# Reshaping a nanobody against a Vibrio acetyltransferase

The target was the ribosomal-protein-S5p-alanine acetyltransferase of Vibrio, or possibly one domain of it. Its binding site combined an exposed β-strand, the loop that follows it and neighbouring helices.

Target sequence: MGAKRDAGFFQVDTWASKLLKLEELHRLGLAYYCLIFDADTKEMKGTVSFSNLVRFPFHSCNLGYSLAEDAQGQGYMRRALSMAIPYMFEYQNMHRIAASYMPHNKRSEAVLENMGFEREGFAKDYLLINGKWEDHILTSLHNPNWKQA

Starting nanobody: QVQLVESGGGVVQTGDSLMLSCTVSGHIFSDYWMGWFRQTPRKQREFVAAIKASSGSTIYGNSVKGRFTVSRDNAKNMVYLRMNSLKPEDTAVYFCAVMLILRTPDVILVRLLYWGQGTQVTVSS

Backbone model:
Amino acid sequence: MGAKRDAGFFQVDTWASKLLKLEELHRLGLAYYCLIFDADTKEMKGTVSFSNLVRFPFHSCNLGYSLAEDAQGQGYMRRALSMAIPYMFEYQNMHRIAASYMPHNKRSEAVLENMGFEREGFAKDYLLINGKWEDHILTSLHNPNWKQA
Amino acid sequence: QVQLVESGGGVVQTGDSLMLSCTVSGHIFSDYWMGWFRQTPRKQREFVAAIKASSGSTIYGNSVKGRFTVSRDNAKNMVYLRMNSLKPEDTAVYFCAVMLILRTPDVILVRLLYWGQGTQVTVSS
């Protein structure tokens, strides 16, 4: 799952389908789904998700996120991730969070670099996006305080 | 383990009032929030209102502040949304949810913990 999602995420039918799928994954502890709101206007600006949670022996998950068109370039994602990532490390004791982005996606690159993600690789034809298999840059962030349970 | 069932939706006229109820089965920790989201036919999902289980503190979306009231009955494990002065723009599927809220002065991050299937509210002009 890439770091950016298309605008269709915010349409009525997409929300209903998303909630149905997430209900089962949430019940099994396999996904965490967060909504981003502006604190003054209370308008929904985007989402943050953690998926593909695998406990022992990986203790890892994948970060995905999206912003509404009118929320781009205003720091919402940086501020949201500053809360969400520590939550996953401290409360969910994840060791590793993975995120990927298409090479031309400079906004995702900047967000991930600013949060401390480090490039690990390049995945050819990684995700099917709009009918085309797209290359991705692979990054990760590691929990410096991971605790053996 | 926690299930939420919304009720009280329907078709009403502009200016009418309506009360939505959400029955919560299971235990809700005191630091969690209970509240409502909605999804309109033509708009993105909107935060409507939430109330903290312990303190009764509330948060309202700007489009509903002053018209809607969120409340709870902890003994019955229920959350309510009283909707006054309804407008066609309030037409939506309303979802009850239990959530954890983290915030900075600029941004609210809501982690959805549990949610219902939704109830339709239609406001005719």

Residues were numbered sequentially along each chain, not by an antibody scheme. All structures and outcomes came from computation, not from laboratory measurement.

In the starting model, the nanobody's CDR3 paired with the target's backbone at Tyr33, Leu35, Phe37 and Ala39, while its framework rested on the target's Trp15 and Phe37. Each round made one or two swaps in the working design, the best nanobody so far.

## The CDR3 strand

Round 1 changed the nanobody's Val107 to Thr, and the variant was predicted to bind as well as the starting design. Valine had lain against the target's Tyr76, Arg79 and Met83. Threonine kept only Arg79 but hydrogen-bonded to it, perhaps offsetting the lost nonpolar contact. The swap was not kept.

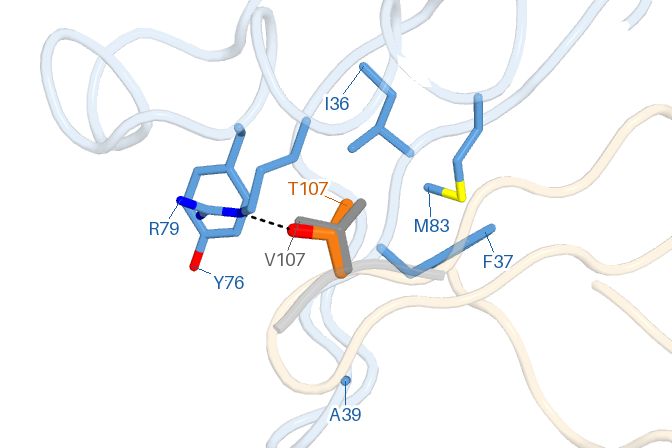
Val107 to Thr near the target's Tyr76, Arg79 and Met83, with the old side chain gray, the new one orange and target residues blue. The close-ups each come from a single predicted structure, whose polar contacts are dashed; the text follows the consensus of the predictions, so the two can differ.

As for round 2, with Val110 to Lys and Leu113 to Gln, the nanobody ended up binding far worse in the prediction. Val110 had paired with the backbone of the target's Leu35 and leaned on its Phe37, while Leu113 met its His26. The variant could not be placed reliably on the target, so this round could not separate the swaps. Both were dropped.

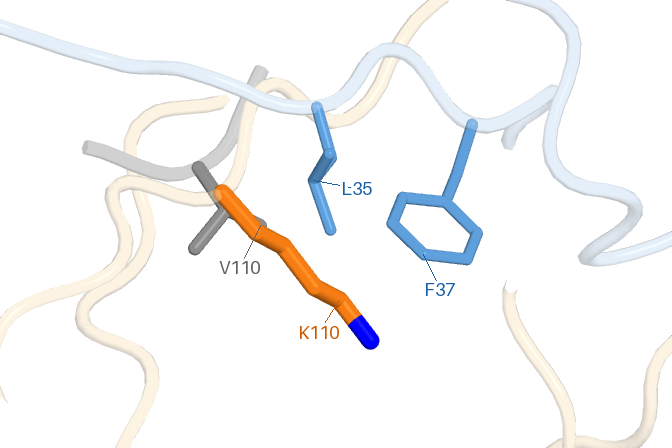
Val110 to Lys beside the target's Leu35 and Phe37.

Round 3's swap, Ile108 to Leu, was predicted to improve binding. Both residues paired with the backbone of the target's Phe37 and touched its Ala39 and Lys42, but leucine also packed against Phe37. Branching farther from the backbone may have let it fit the aromatic ring better. Leu108 entered the working design.

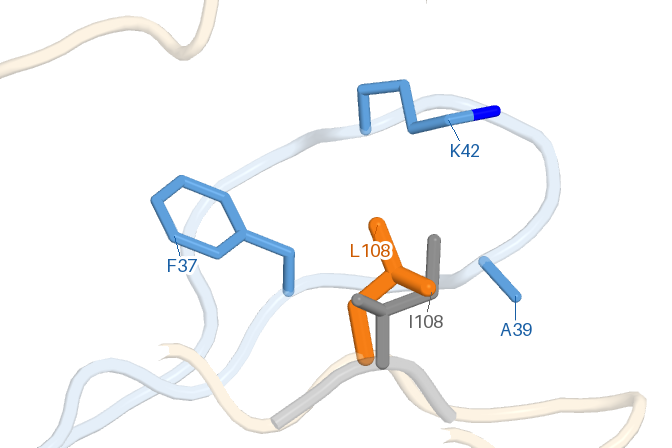
Ile108 to Leu among the target's Phe37, Ala39 and Lys42.

Round 4 combined Leu108 to Ala with Leu113 to Ser, giving a much weaker predicted binder than the working design. No trustworthy binding arrangement emerged. Shortening both side chains plausibly removed cover from the target's Phe37, Lys42 and His26, though neither swap could be blamed individually. Both leucines stayed.

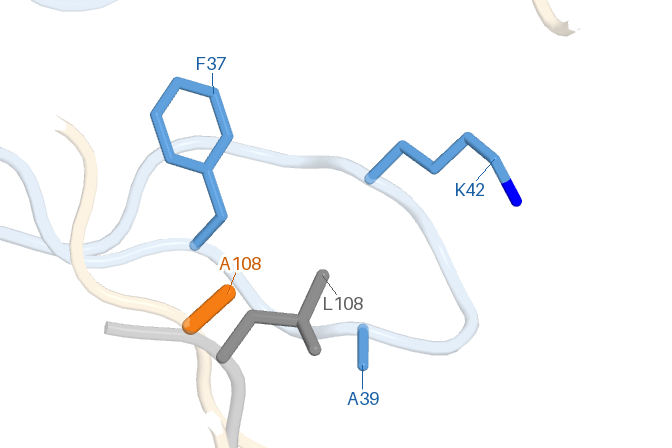
Leu108 to Ala near the target's Phe37, Ala39 and Lys42.

## Around the target's Met83, Tyr87 and His26

With Leu102 to Phe and Pro105 to Lys in round 5, the modelled nanobody ended up binding better. Leu102 had touched the target's Met83, and phenylalanine reached its Tyr87 as well. Position 105 only grazed the target, at Ala39 before and at Ala39 and Asp40 afterwards. An aromatic ring spanning methionine and tyrosine was an appealing explanation, but the swaps were never tested apart. Both were carried forward.

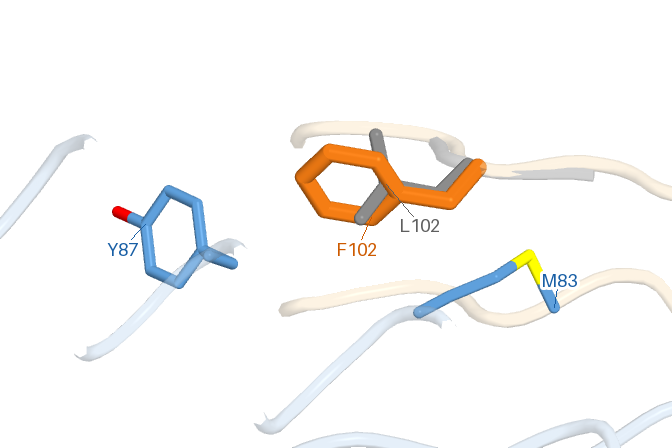
Leu102 to Phe beside the target's Met83 and Tyr87.

In round 6, Leu113 to Gln made no appreciable difference to predicted binding and was not adopted. Glutamine kept the backbone hydrogen bond to the target's His26 and added side-chain bonding and packing there, without evident benefit. Although the working design had since changed, this tolerance pointed to Lys110 as the likelier problem in round 2, since it put a charge beside the target's nonpolar Phe37.

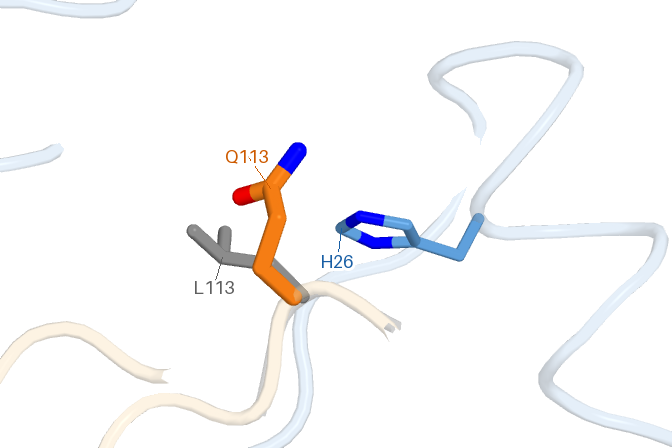
Leu113 to Gln next to the target's His26.

The Arg111 to Ile variant of round 7 was a stronger predicted binder and became the working design. Arginine had touched the target's Tyr32, Cys34 and Tyr87 and hydrogen-bonded to Tyr87. Isoleucine retained only the packing on Cys34 and Tyr87, while the nanobody's Val107 gained contact with the target's Ala80. A compact, strand-favoring hydrocarbon apparently suited this patch better than a long charged chain, even at the cost of a hydrogen bond.

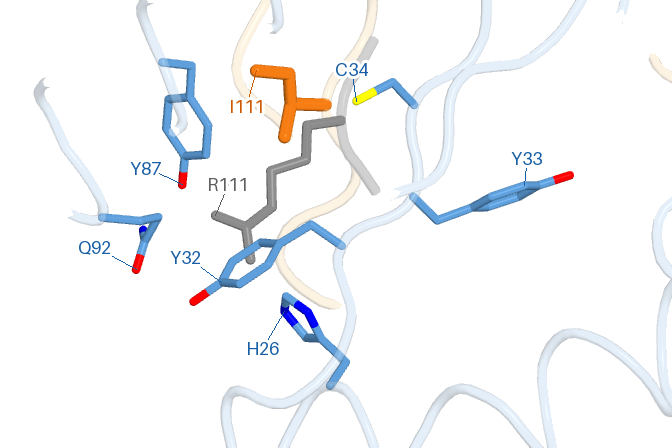
Arg111 to Ile near the target's Tyr32, Cys34 and Tyr87.

As for Thr104 to Asp in round 8, computed binding ended up about as before, so threonine stayed. Aspartate kept the contact with the target's Met83 and reached its Arg79. Nearby, the nanobody's Arg103 traded its hydrogen bond to the target's Ala39 for a salt bridge with Asp40, but the nanobody's Asp106 came close to the target's like-charged Asp38. These shifts may have cancelled out.

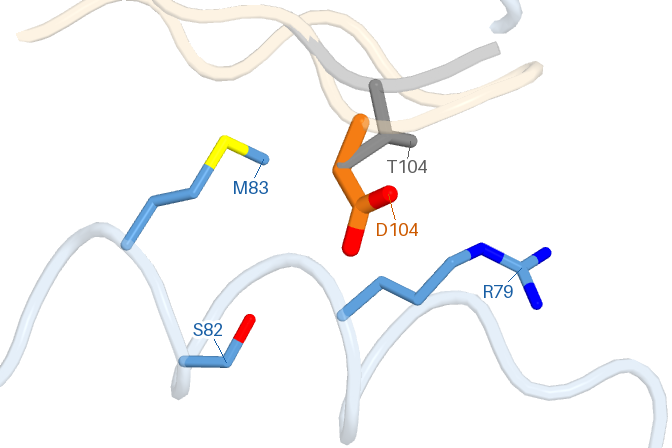
Thr104 to Asp beside the target's Arg79 and Met83.

Round 9's Ile111 to Val was expected to leave binding essentially unchanged. Valine touched the target's Cys34 and Tyr87 just as isoleucine had, suggesting that either branched hydrocarbon was sufficient. The working design kept isoleucine.

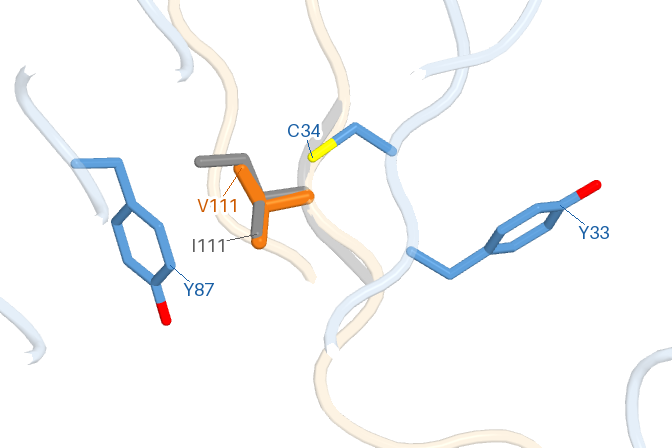
Ile111 to Val beside the target's Cys34 and Tyr87.

Round 10 changed Leu100 to Lys, yielding an equivalent predicted binder that was set aside. Lysine preserved leucine's contact with the target's Tyr87 and also touched and hydrogen-bonded to its Tyr91. The hydrocarbon stem of lysine could presumably stand in for leucine, while the added bond brought no clear gain.

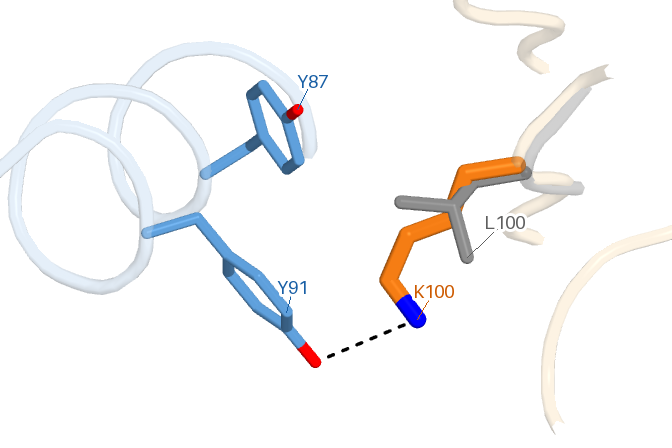
Leu100 to Lys near the target's Tyr87 and Tyr91.

## The strand-helix groove and its flanks

With Leu109 to Val in round 11, the nanobody ended up binding worse in the model. Leucine had bridged the target's strand at Cys34 and its helix at Met83 and Ala84. Valine touched only Ala80 and Met83 on the helix, so it was probably too short to fill the groove. Leucine was retained.

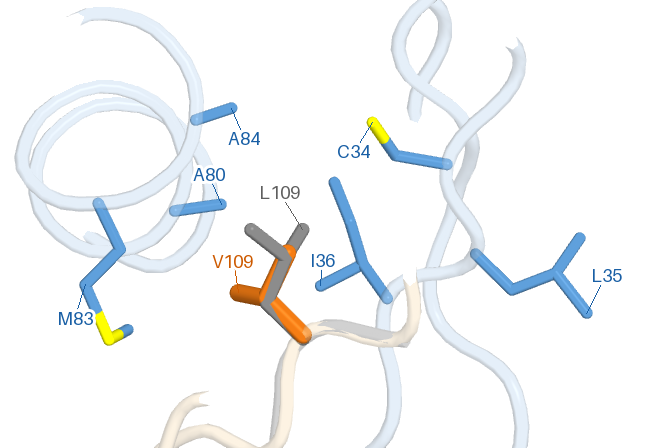
Leu109 to Val among the target's Cys34, Ala80, Met83 and Ala84.

In round 12, Leu113 to Pro was predicted to impair binding and was discarded. The backbone hydrogen bond to the target's His26 survived, and proline even packed against that residue, so the local contacts did not explain the decline. Its ring may have strained the backbone just past the paired strand, a constraint that neither leucine nor glutamine imposed.

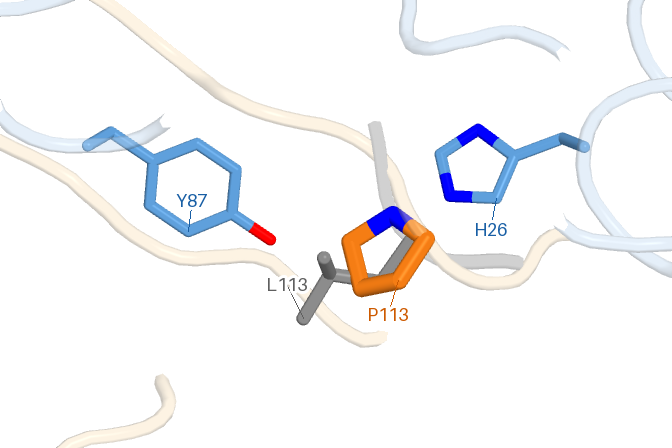
Leu113 to Pro near the target's His26 and Tyr87.

Round 13's Arg103 to Ala variant matched the working design in predicted binding and was not kept. Arginine had hydrogen-bonded to the backbone of the target's Ala39 while sitting near its positively charged Lys42. Alanine merely brushed the target's Met83. Losing a bond and a repulsion together may have left the balance unchanged.

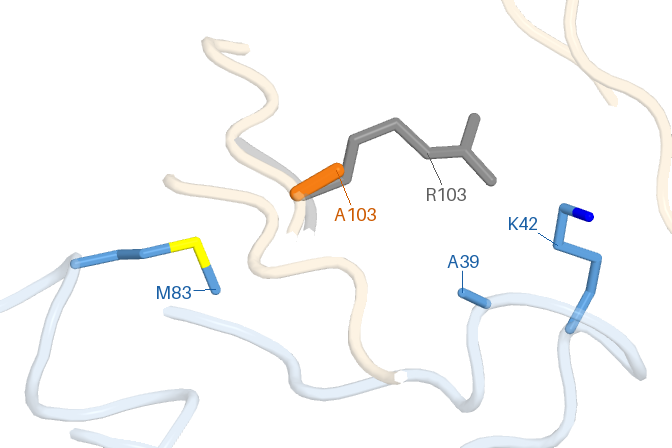
Arg103 to Ala with the target's Ala39, Lys42 and Met83.

As for round 14, with Leu109 to Tyr and Leu113 to Val, predicted binding ended up far worse. Tyrosine left the target's Cys34 and Ala84, lying instead against Ile36, Arg79, Ala80 and Met83 and hydrogen-bonding to Arg79. Val113 kept the backbone bond to the target's His26. Framework contacts also rearranged, as though an oversized ring had displaced the nanobody, although a contribution from Val113 could not be excluded. Neither swap was kept.

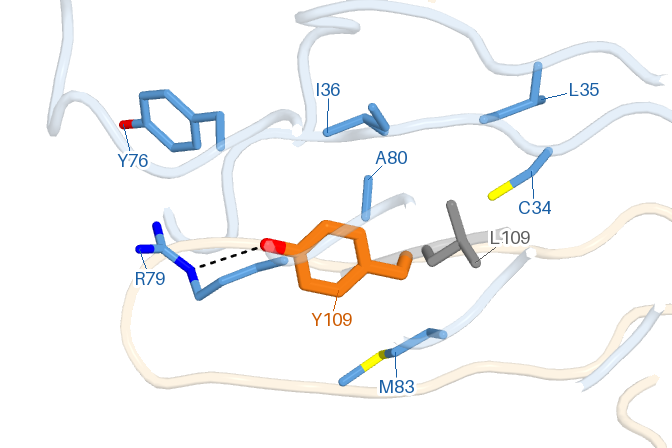
Leu109 to Tyr near the target's Cys34, Ile36, Arg79, Ala80 and Met83.

Round 15 paired Thr104 to Asp with Ile111 to Val, which had no appreciable effect on computed binding. Asp104 again added the target's Arg79 to its Met83 contact, and Val111 stayed on the target's Cys34 and Tyr87. Swaps that had been neutral separately remained so together, and the working design stood.

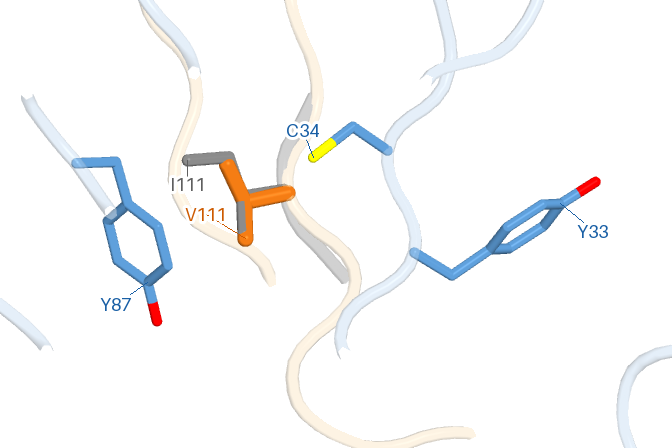
Ile111 to Val against the target's Cys34 and Tyr87.

The Leu108 to Met variant of round 16 was predicted to bind on a par with the working design, which kept leucine. Methionine preserved the backbone pairing with the target's Phe37 and the packing on Phe37 and Lys42. A flexible nonpolar chain of similar size seemed able to do the same job.

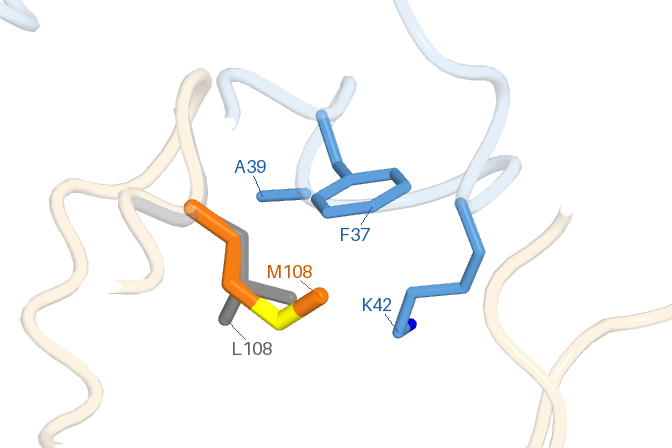
Leu108 to Met beside the target's Phe37 and Lys42.

## The interface as a whole

The best design carried Leu102 to Phe, Pro105 to Lys, Ile108 to Leu and Arg111 to Ile. It was predicted to bind far better than the starting nanobody, and its interface was modelled with confidence.

Final nanobody: QVQLVESGGGVVQTGDSLMLSCTVSGHIFSDYWMGWFRQTPRKQREFVAAIKASSGSTIYGNSVKGRFTVSRDNAKNMVYLRMNSLKPEDTAVYFCAVMLIFRTKDVLLVILLYWGQGTQVTVSS

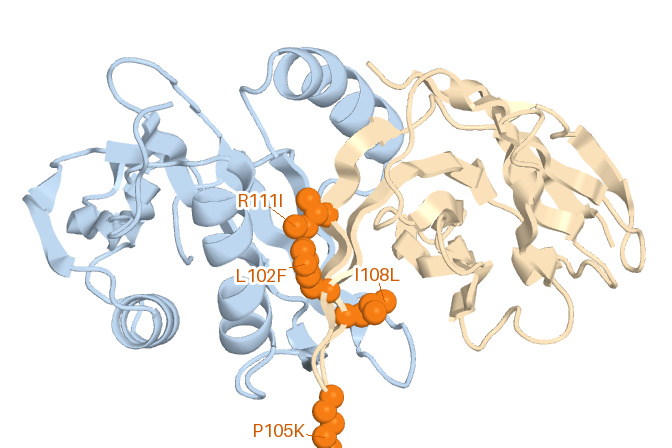
The final complex, with the target pale blue, the nanobody pale orange and the side chains that differ from the start as orange spheres.

The predictions favored a CDR3 that paired with the target's exposed strand through nanobody positions 106, 108, 110 and 112 and covered the adjoining surface with well-fitted nonpolar side chains. They favored leucine or methionine at 108 against the target's Phe37, leucine at 109 between its Cys34 and Met83, and isoleucine or valine at 111 against its Cys34 and Tyr87. Phe102, spanning the target's Met83 and Tyr87, was supported only together with Lys105. The nanobody's Phe95 and Trp115, never varied, covered the target's helix around Trp15 and Leu19.

Nanobody positions 100, 103, 104, 107 and 113 each tolerated a change of chemistry, but extra polar contacts brought no predicted gain. The predictions argued against shortening Leu109 or placing proline at 113. Less certainly, because they came in paired swaps, they also argued against tyrosine at 109, lysine at 110 and alanine at 108.